User: The target is a polymer-forming cytoskeletal protein from Clostridium sp.

Target sequence: MENKSDMKISGSGSISSGVYNDIKISGSGGILGDVDCNDIKISGSASCKGEIKANNLKVSGSSSFYKDVEVKEFLKIM

Starting nanobody, numbered sequentially: QVQLVESGGGLVQAGGSLRLSCAASGSDLRYALRGWYRQAPGKQRELVAAITSGGTTEYADSVKGRFTLSRDNAKNTVYLQMNSLKPEDTAVYYCNVLHGGDYWGQGTQVTVSS

Structure prediction before any mutation:
């Protein structure tokens, strides 16, 4: 059993590659490398430069994706 | 700049089928989220279907089992296969791309007669 951190970025912060529990990005945040997580919510103008592997993905706004987005369970585009 | 062109709309009797296409140009959209929305007169625009680069789809509950969204990255095109059409599917259908911006086509009319 792994302990996984939640990550919440508002404004212009960034998330390094890694394994996370839940990720929430709003504003102009970014994902700098590959992430593996449970839930991820991306809104605003996020720049996603790595692969995203998630159980659930919610996306809105003007986000950009530069690698594959693989979702195991649920996709929601708002 | 991303440019989207929808095609395949038209008039069809209830129970019939249509296939919508959305060709994109002006950018590399291999990793973009692609989708279709629709808007009937007097109603808000609603998501019909969306697909990730990895092939994961979302469908509105009202179209599940009847509509199938697919993508062909070599042609930079998404297809919406619409089967078992109902009069309540009548709407203008808009294709959509999410990649650095929220881009929309001009819309294609789908009319389903009873």
């Amino acid at each position: 059993m792994e302990n996984k951190s939640d990550m919440k970025i508002s404004g212009s912060g960034s998330i390094s590659s890694g394994v996370y529990n839940d990720i929430k990005i709003s504003g102009s945040g970014g994902i700098l490398g590959d992430v593996d997580c449970n839930d991820i919510k991306i809104s605003g103008s996020a720049s996603c430069k790595g692969e995203i592997k998630a159980n659930n993905l919610k996306v809105s706004g003007s986000s950009s994706f530069y690698k594959d987005v693989e979702v195991k369970e649920f996709l929601k585009i708002m | 700049q991303v440019q989207l062109v929808e095609s395949g709309g038209g008039l069809v009797q209830a129970g019939g089928s249509l296939r919508l296409s959305c060709a994109a140009s002006g950018s590399d959209l291999r990793y973009a989220l692609r989708g279709w929305y629709r808007q009937a007169p007097g109603k808000q625009r609603e998501l019909v279907a969306a697909i990730t680069s990895g092939g994961t789809t979302e469908y509105a509950d009202s179209v599940k089992g009847r509509f199938t969204l697919s993508r062909d990255n070599a042609k930079n095109t998404v297809y919406l296969q619409m089967n078992s059409l109902k009069p309540e599917d009548t709407a203008v259908y808009y294709c959509n791309v999410l990649h650095g911006g929220d881009y929309w086509g001009q819309g294609t009319q789908v009319t389903v007669s009873s």

Expert: Every structure and outcome here is a computed prediction, and none has been confirmed by experiment.

User: What does Ile51Tyr do in the nanobody's CDR2?

Expert: Predicted binding is sharply reduced, so the starting design remains the incumbent. Ile51 only grazes target Leu75, and with tyrosine no reliable complex emerges. So slight a contact hardly explains the loss; the larger ring may disturb the loop's own shape.

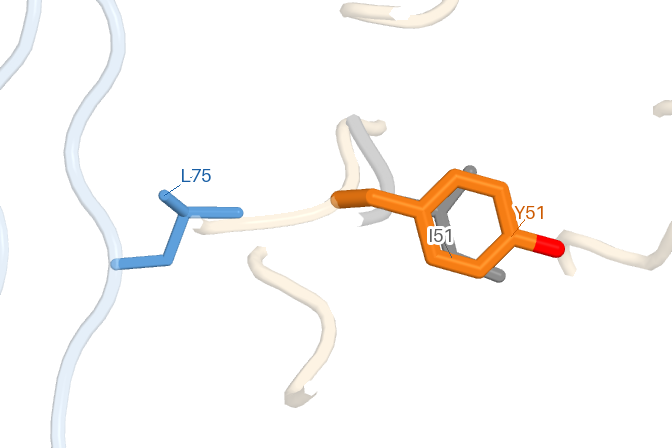
Ile51Tyr overlaid on the earlier pose near target Leu75, with the old side chain gray, the new one orange and target residues blue. Throughout, dashed lines are the polar contacts of just the one model drawn; the text counts only contacts that most of the models share.

User: How about Glu58Gln/His99Phe, in CDR2 and CDR3?

Expert: Predicted binding is improved, and this becomes the incumbent. Gln58 gives up glutamate's salt bridge to target Lys76 but still lies against Leu75 and Lys76 and hydrogen-bonds to the Ile77 backbone. Where His99 only brushed the target, Phe99 rests on its Ser64 and Tyr66. That ring packing may help, though the replacements are not tested separately.

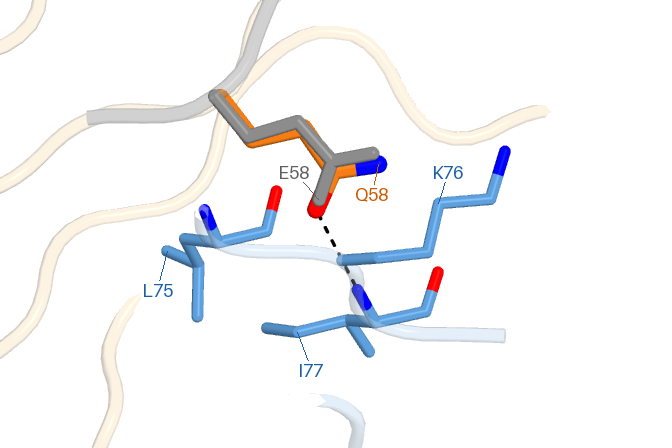
Glu58Gln beside target Leu75, Lys76 and Ile77.

User: What happens with Tyr31Phe/Leu98Ile, in CDR1 and CDR3?

Expert: Predicted binding is essentially unchanged, so neither is kept. Tyr31 covers the target's Phe65 to Asp68, and Leu98 skims its Val59 and Gly61 to Ser63, whereas neither new residue holds a steady contact. Fresh packing of binder Leu47 and Gln58 on target Ile77 may offset the losses.

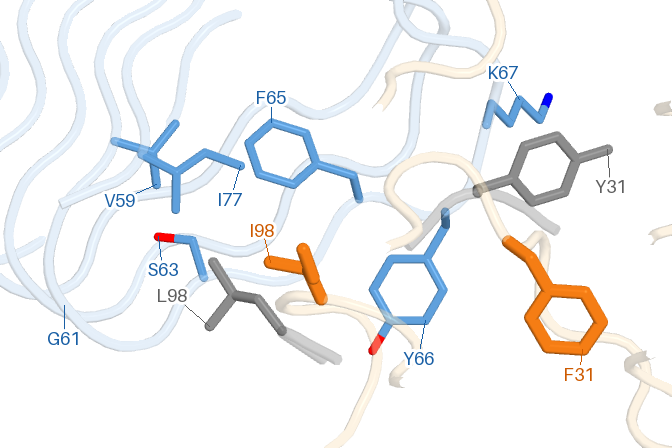
Tyr31Phe/Leu98Ile with target Val59, Gly61, Ser63, Phe65, Tyr66, Lys67 and Ile77.

User: And Ile51Phe/Thr56Ser, both in CDR2?

Expert: This variant is predicted to bind far more weakly and has no dependable pose. Thr56 rests on target Val71 and hydrogen-bonds to its backbone; serine keeps the hydroxyl but lacks the methyl group. Another aromatic residue at 51 could, however, account for the loss by itself.

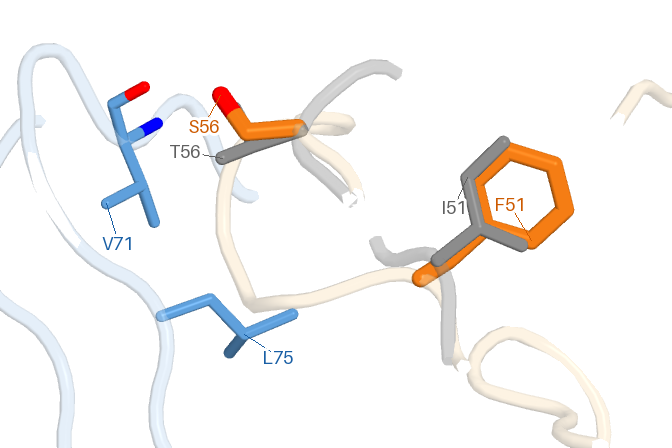
Ile51Phe/Thr56Ser on the earlier pose, near target Val71 and Leu75.

User: What about Leu33His in CDR1?

Expert: Predicted binding is greatly reduced. Leu33 sits against target Val59 and Phe65, and with histidine the complex cannot be placed with confidence. A polar ring probably suits this hydrophobic patch poorly.

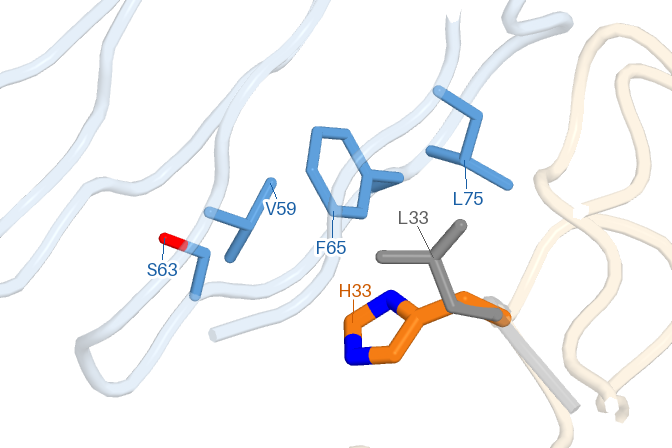
Leu33His on the earlier pose, among target Val59, Ser63, Phe65 and Leu75.

User: How does Tyr31Phe/Leu98Arg compare?

Expert: It is predicted to bind more tightly and takes over as incumbent. Here Phe31 covers the same target stretch as tyrosine, so the hydroxyl appears dispensable. Arg98 reaches further than leucine, hydrogen-bonding to the backbone of target Gly61 and Met78 and leaning on Ile77, while binder Phe99 gains a backbone bond to Ser63. Since Phe31 brings no gain alongside Ile98, arginine is the likelier contributor.

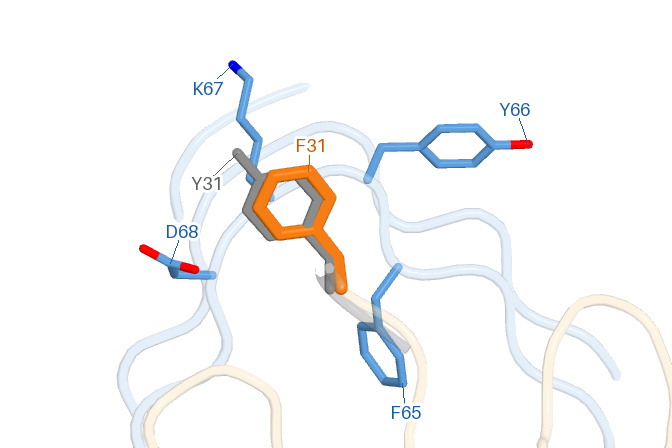
Tyr31Phe against target Phe65, Tyr66, Lys67 and Asp68.

User: What follows from Ser53Gly/Arg98Glu, in CDR2 and CDR3?

Expert: Predicted binding is heavily reduced. Gly53 still bonds to the target's Val69 backbone, now through its own main chain. Glu98 reverses the charge and trades arginine's contacts for target Phe65. The pose shifts and binder Phe31 comes off Phe65, Tyr66 and Lys67, a plausible cost that cannot be assigned to either replacement.

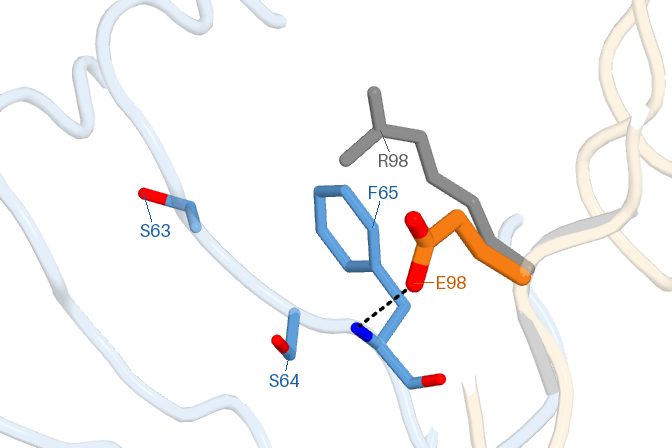
Arg98Glu near target Ser63, Ser64 and Phe65, with the old binder overlaid on the new pose.

User: And Leu29Phe in CDR1?

Expert: Predicted binding is improved, giving a new incumbent. Neither residue touches the target steadily, and binder Phe99 even loses its backbone bond to target Ser63. The contacts do not explain the gain, although the ring might support CDR1 from within.

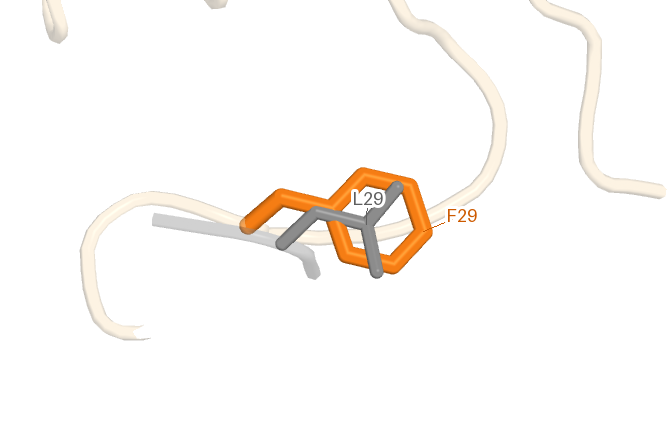
Leu29Phe, with no target residue close enough to draw.

User: What does Ile51Ala/Thr52Glu do in CDR2?

Expert: The variant is predicted to bind much more weakly, with no trustworthy pose. Thr52 hydrogen-bonds to the target's Val69 backbone and nestles against Val69 and Leu75, an awkward setting for a longer, charged side chain. Alanine may also leave the loop short of support at 51.

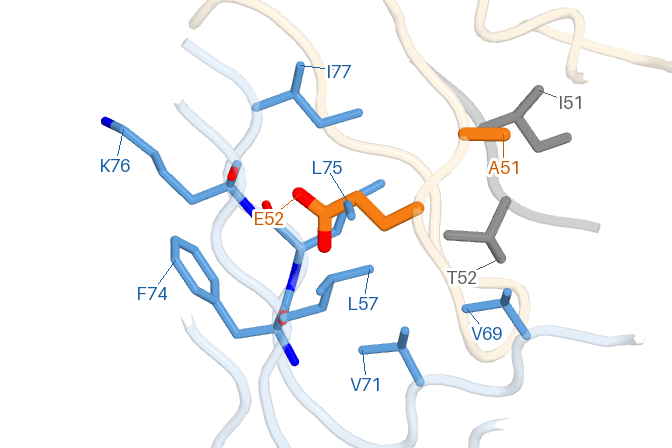
Ile51Ala/Thr52Glu on the earlier pose, with target Leu57, Val69, Val71 and Phe74 to Ile77.

User: How does Leu33Lys/Gly54Ser fare, across CDR1 and CDR2?

Expert: Predicted binding is strongly reduced, and the nanobody docks differently. Lys33 abandons leucine's patch of target Val59, Phe65 and Ile77 for a salt bridge with Asp68. Ser54 exchanges glycine's backbone bond to Val69 for one to Phe65, and touches Tyr66. These new contacts apparently cannot make up for the original arrangement.

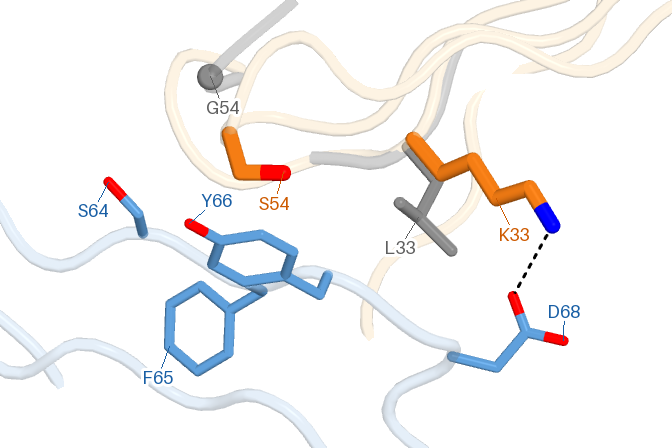
Leu33Lys/Gly54Ser near target Ser64, Phe65, Tyr66 and Asp68, with the old binder overlaid on the new pose.

User: What of Ile51Leu/Gly101Val, in CDR2 and CDR3?

Expert: Again predicted binding is greatly reduced, with a different pose. Leu51 loses isoleucine's faint touch on target Leu75, and position 101 has no steady contact before or after. Direct contacts explain little, so altered loop shape is a possibility.

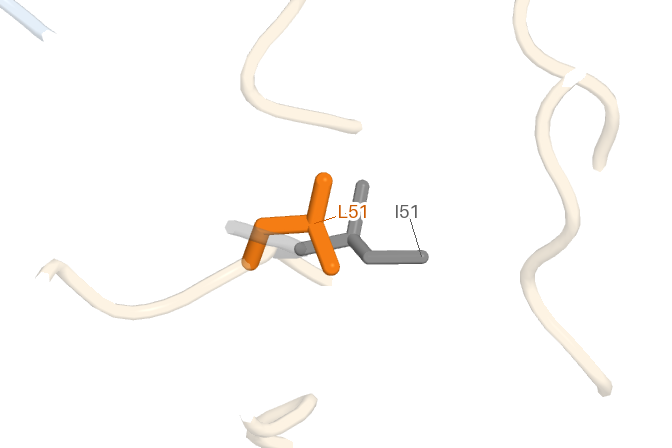
Ile51Leu with the old binder overlaid on the new pose and no target residue close enough to draw.

User: And Ser53Leu/Gly100Thr, in the same two loops?

Expert: Far weaker binding is predicted, and no convincing complex forms. Leucine lacks the hydroxyl with which Ser53 can bond to the target's Val69 backbone. Gly100 bonds through its main chain to target Ser63 and Ser64, a close approach that branched threonine could obstruct. Either might be responsible.

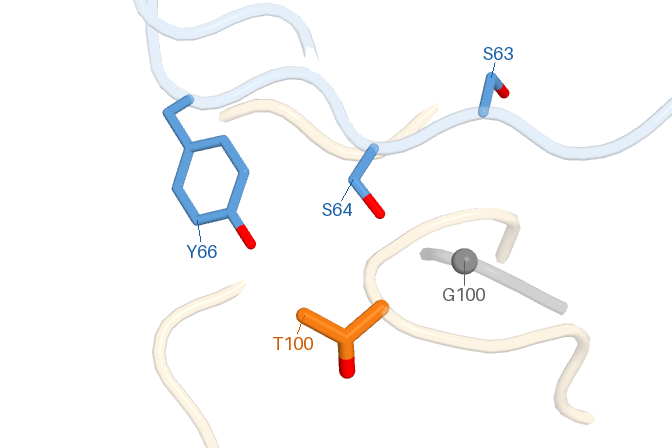
Gly100Thr on the earlier pose, beside target Ser63, Ser64 and Tyr66.

User: What does Phe31Ile change in CDR1?

Expert: Predicted binding is reduced. Isoleucine still meets target Lys67 and Asp68 but misses Phe65 and Tyr66, suggesting that a broad aromatic face matters here. Binder Leu33 also leaves target Val59, and Gly100 swaps its bonds to Ser63 and Ser64 for one to Phe65.

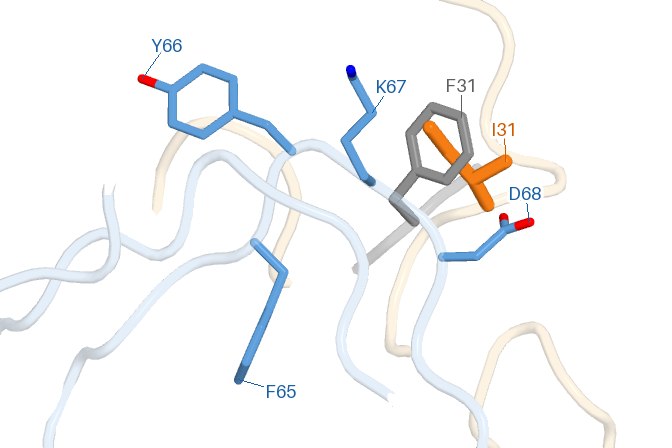
Phe31Ile beside target Phe65, Tyr66, Lys67 and Asp68.

User: How about Phe31Met/Ser53Leu?

Expert: This pair is predicted to bind far more weakly. Flexible Met31 holds none of the ring's contacts steadily, and Leu53 lies on target Asp68 instead of bonding to Val69. Binder Thr52 and Gly54 lose their bonds to Val69 too, so both CDR1 and CDR2 seem loosened.

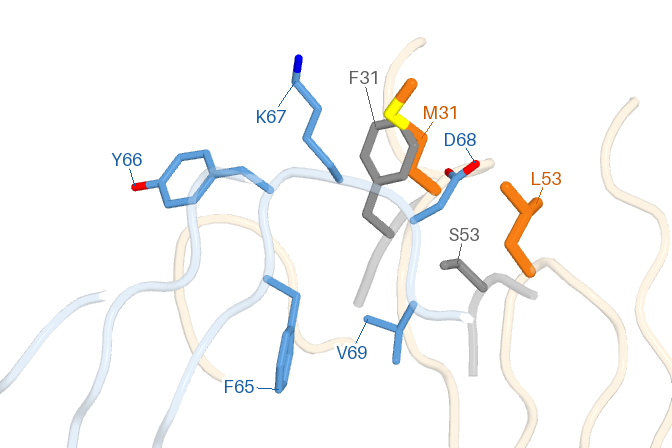
Phe31Met/Ser53Leu along target Phe65 to Val69.

User: And Ser53Lys alone?

Expert: Predicted binding is sharply reduced, leaving no credible pose. Target Asp68 and Glu70 are nearby, but lysine seems unable to exploit their charge. Serine's short reach to the target's Val69 backbone probably fits this site better.

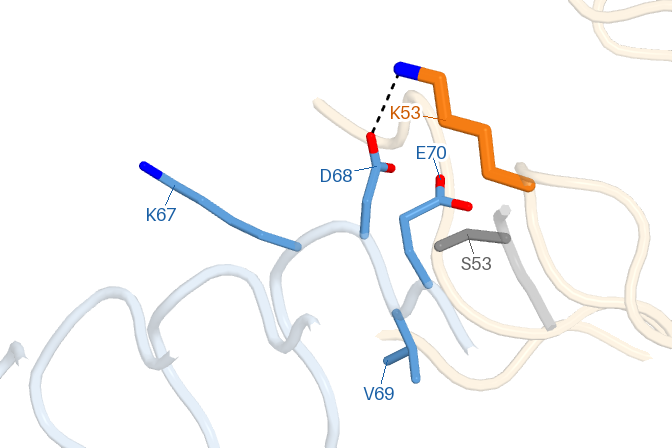
Ser53Lys on the earlier pose, near target Lys67, Asp68, Val69 and Glu70.

User: What comes of Gln58Asn/Arg98Asn?

Expert: Much weaker binding is predicted. The shorter Asn58 preserves glutamine's contacts with target Leu75, Lys76 and Ile77, while Asn98 bonds to the backbone of Ser63 and Phe65 rather than Met78. As in the Glu98 variant, the pose shifts and binder Phe31 leaves target Phe65, Tyr66 and Lys67. That parallel points toward position 98 without isolating it.

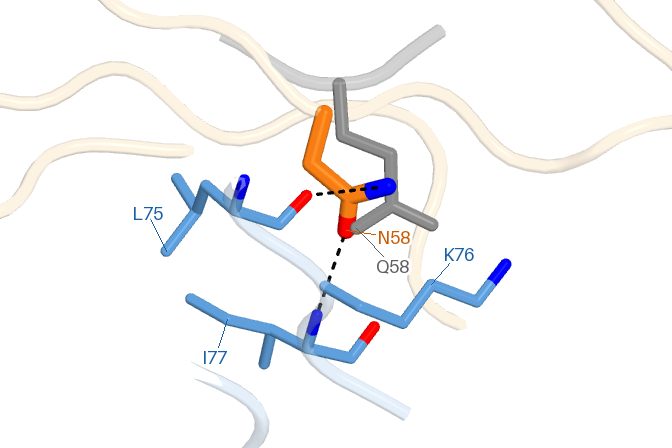
Gln58Asn beside target Leu75, Lys76 and Ile77.

User: What about Gly54Glu in CDR2?

Expert: Predicted binding is severely reduced, and the pose becomes uncertain. Gly54 pairs backbone to backbone with target Val69. Since the Ser54 variant also fares badly, any side chain may disturb this turn, and glutamate could additionally be repelled by target Glu70.

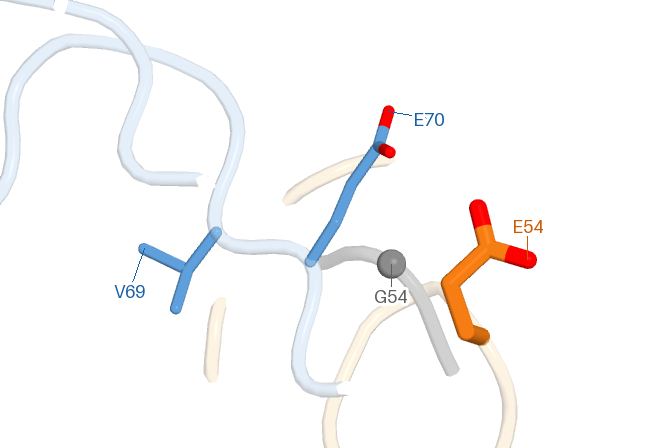
Gly54Glu on the earlier pose, next to target Val69 and Glu70.

User: And Ala50Gly/Arg98His, in CDR2 and CDR3?

Expert: Predicted binding is improved, and the variant becomes the incumbent. His98 trades arginine's bond to the target's Met78 backbone for packing on Ser63 and hydrogen bonds to its backbone and side chain. Gly50 only skims target Leu75 and Ile77, whereas alanine rested on Ile77, which the binder's framework Leu47 now meets. Either replacement, or both, could supply the gain.

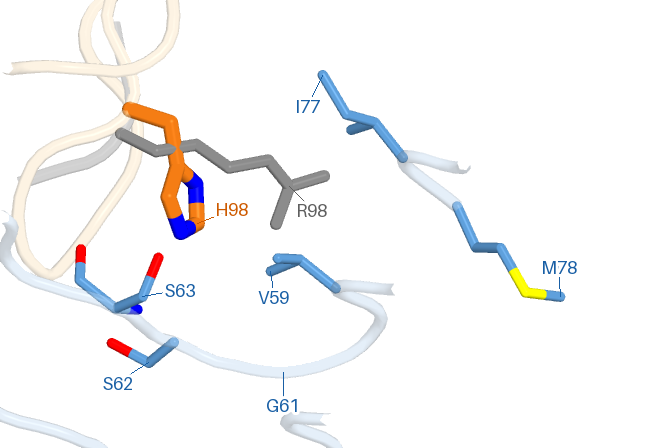
Arg98His among target Val59, Gly61, Ser62, Ser63, Ile77 and Met78.

User: Which design is best overall?

Expert: That latest incumbent, which is predicted to bind far more tightly than the start and has a confidently modelled interface. It carries Leu29Phe/Tyr31Phe/Ala50Gly/Glu58Gln/Leu98His/His99Phe.

Final sequence: QVQLVESGGGLVQAGGSLRLSCAASGSDFRFALRGWYRQAPGKQRELVAGITSGGTTQYADSVKGRFTLSRDNAKNTVYLQMNSLKPEDTAVYYCNVHFGGDYWGQGTQVTVSS

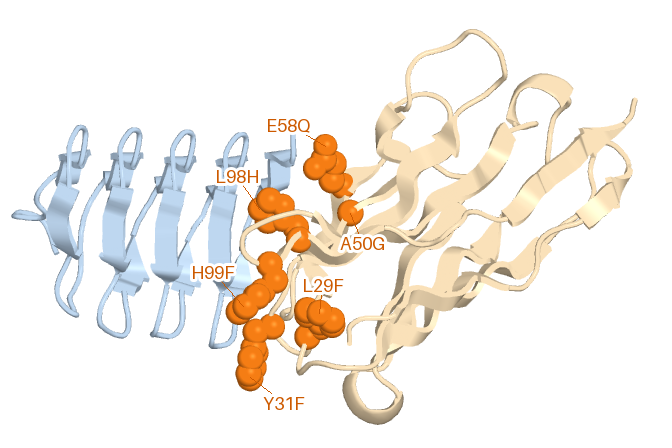
The final complex, with the target pale blue, the binder pale orange and side chains that differ from the start as orange spheres.

User: What does this target want from a binder?

Expert: The predictions favor hydrophobic packing combined with hydrogen bonds to the target's backbone. In CDR1, that means an aromatic ring at 31 across target Phe65 to Asp68, and leucine at 33 on Val59, Phe65 and Ile77. In CDR2, compact Thr52, Ser53 and Gly54 hold target Val69, and Thr56 holds Val71. Gln58 lies along target Leu75 to Ile77 without needing a salt bridge, and framework Leu47 also meets Ile77.

In CDR3, the favored set is histidine at 98 on target Ser63, phenylalanine at 99 on Ser64 and Tyr66, and glycine at 100 bonding along Ser62 to Ser64. Despite little direct contact, binder Phe29 and Ile51 are worth keeping, and Gly50 works alongside His98.

The predictions argue against polar residues at 33, nonaromatic ones at 31, and bulky or charged side chains at 52 to 54. Glutamate or asparagine at 98 and threonine at 100 also look unfavorable, though each appears only with a second replacement.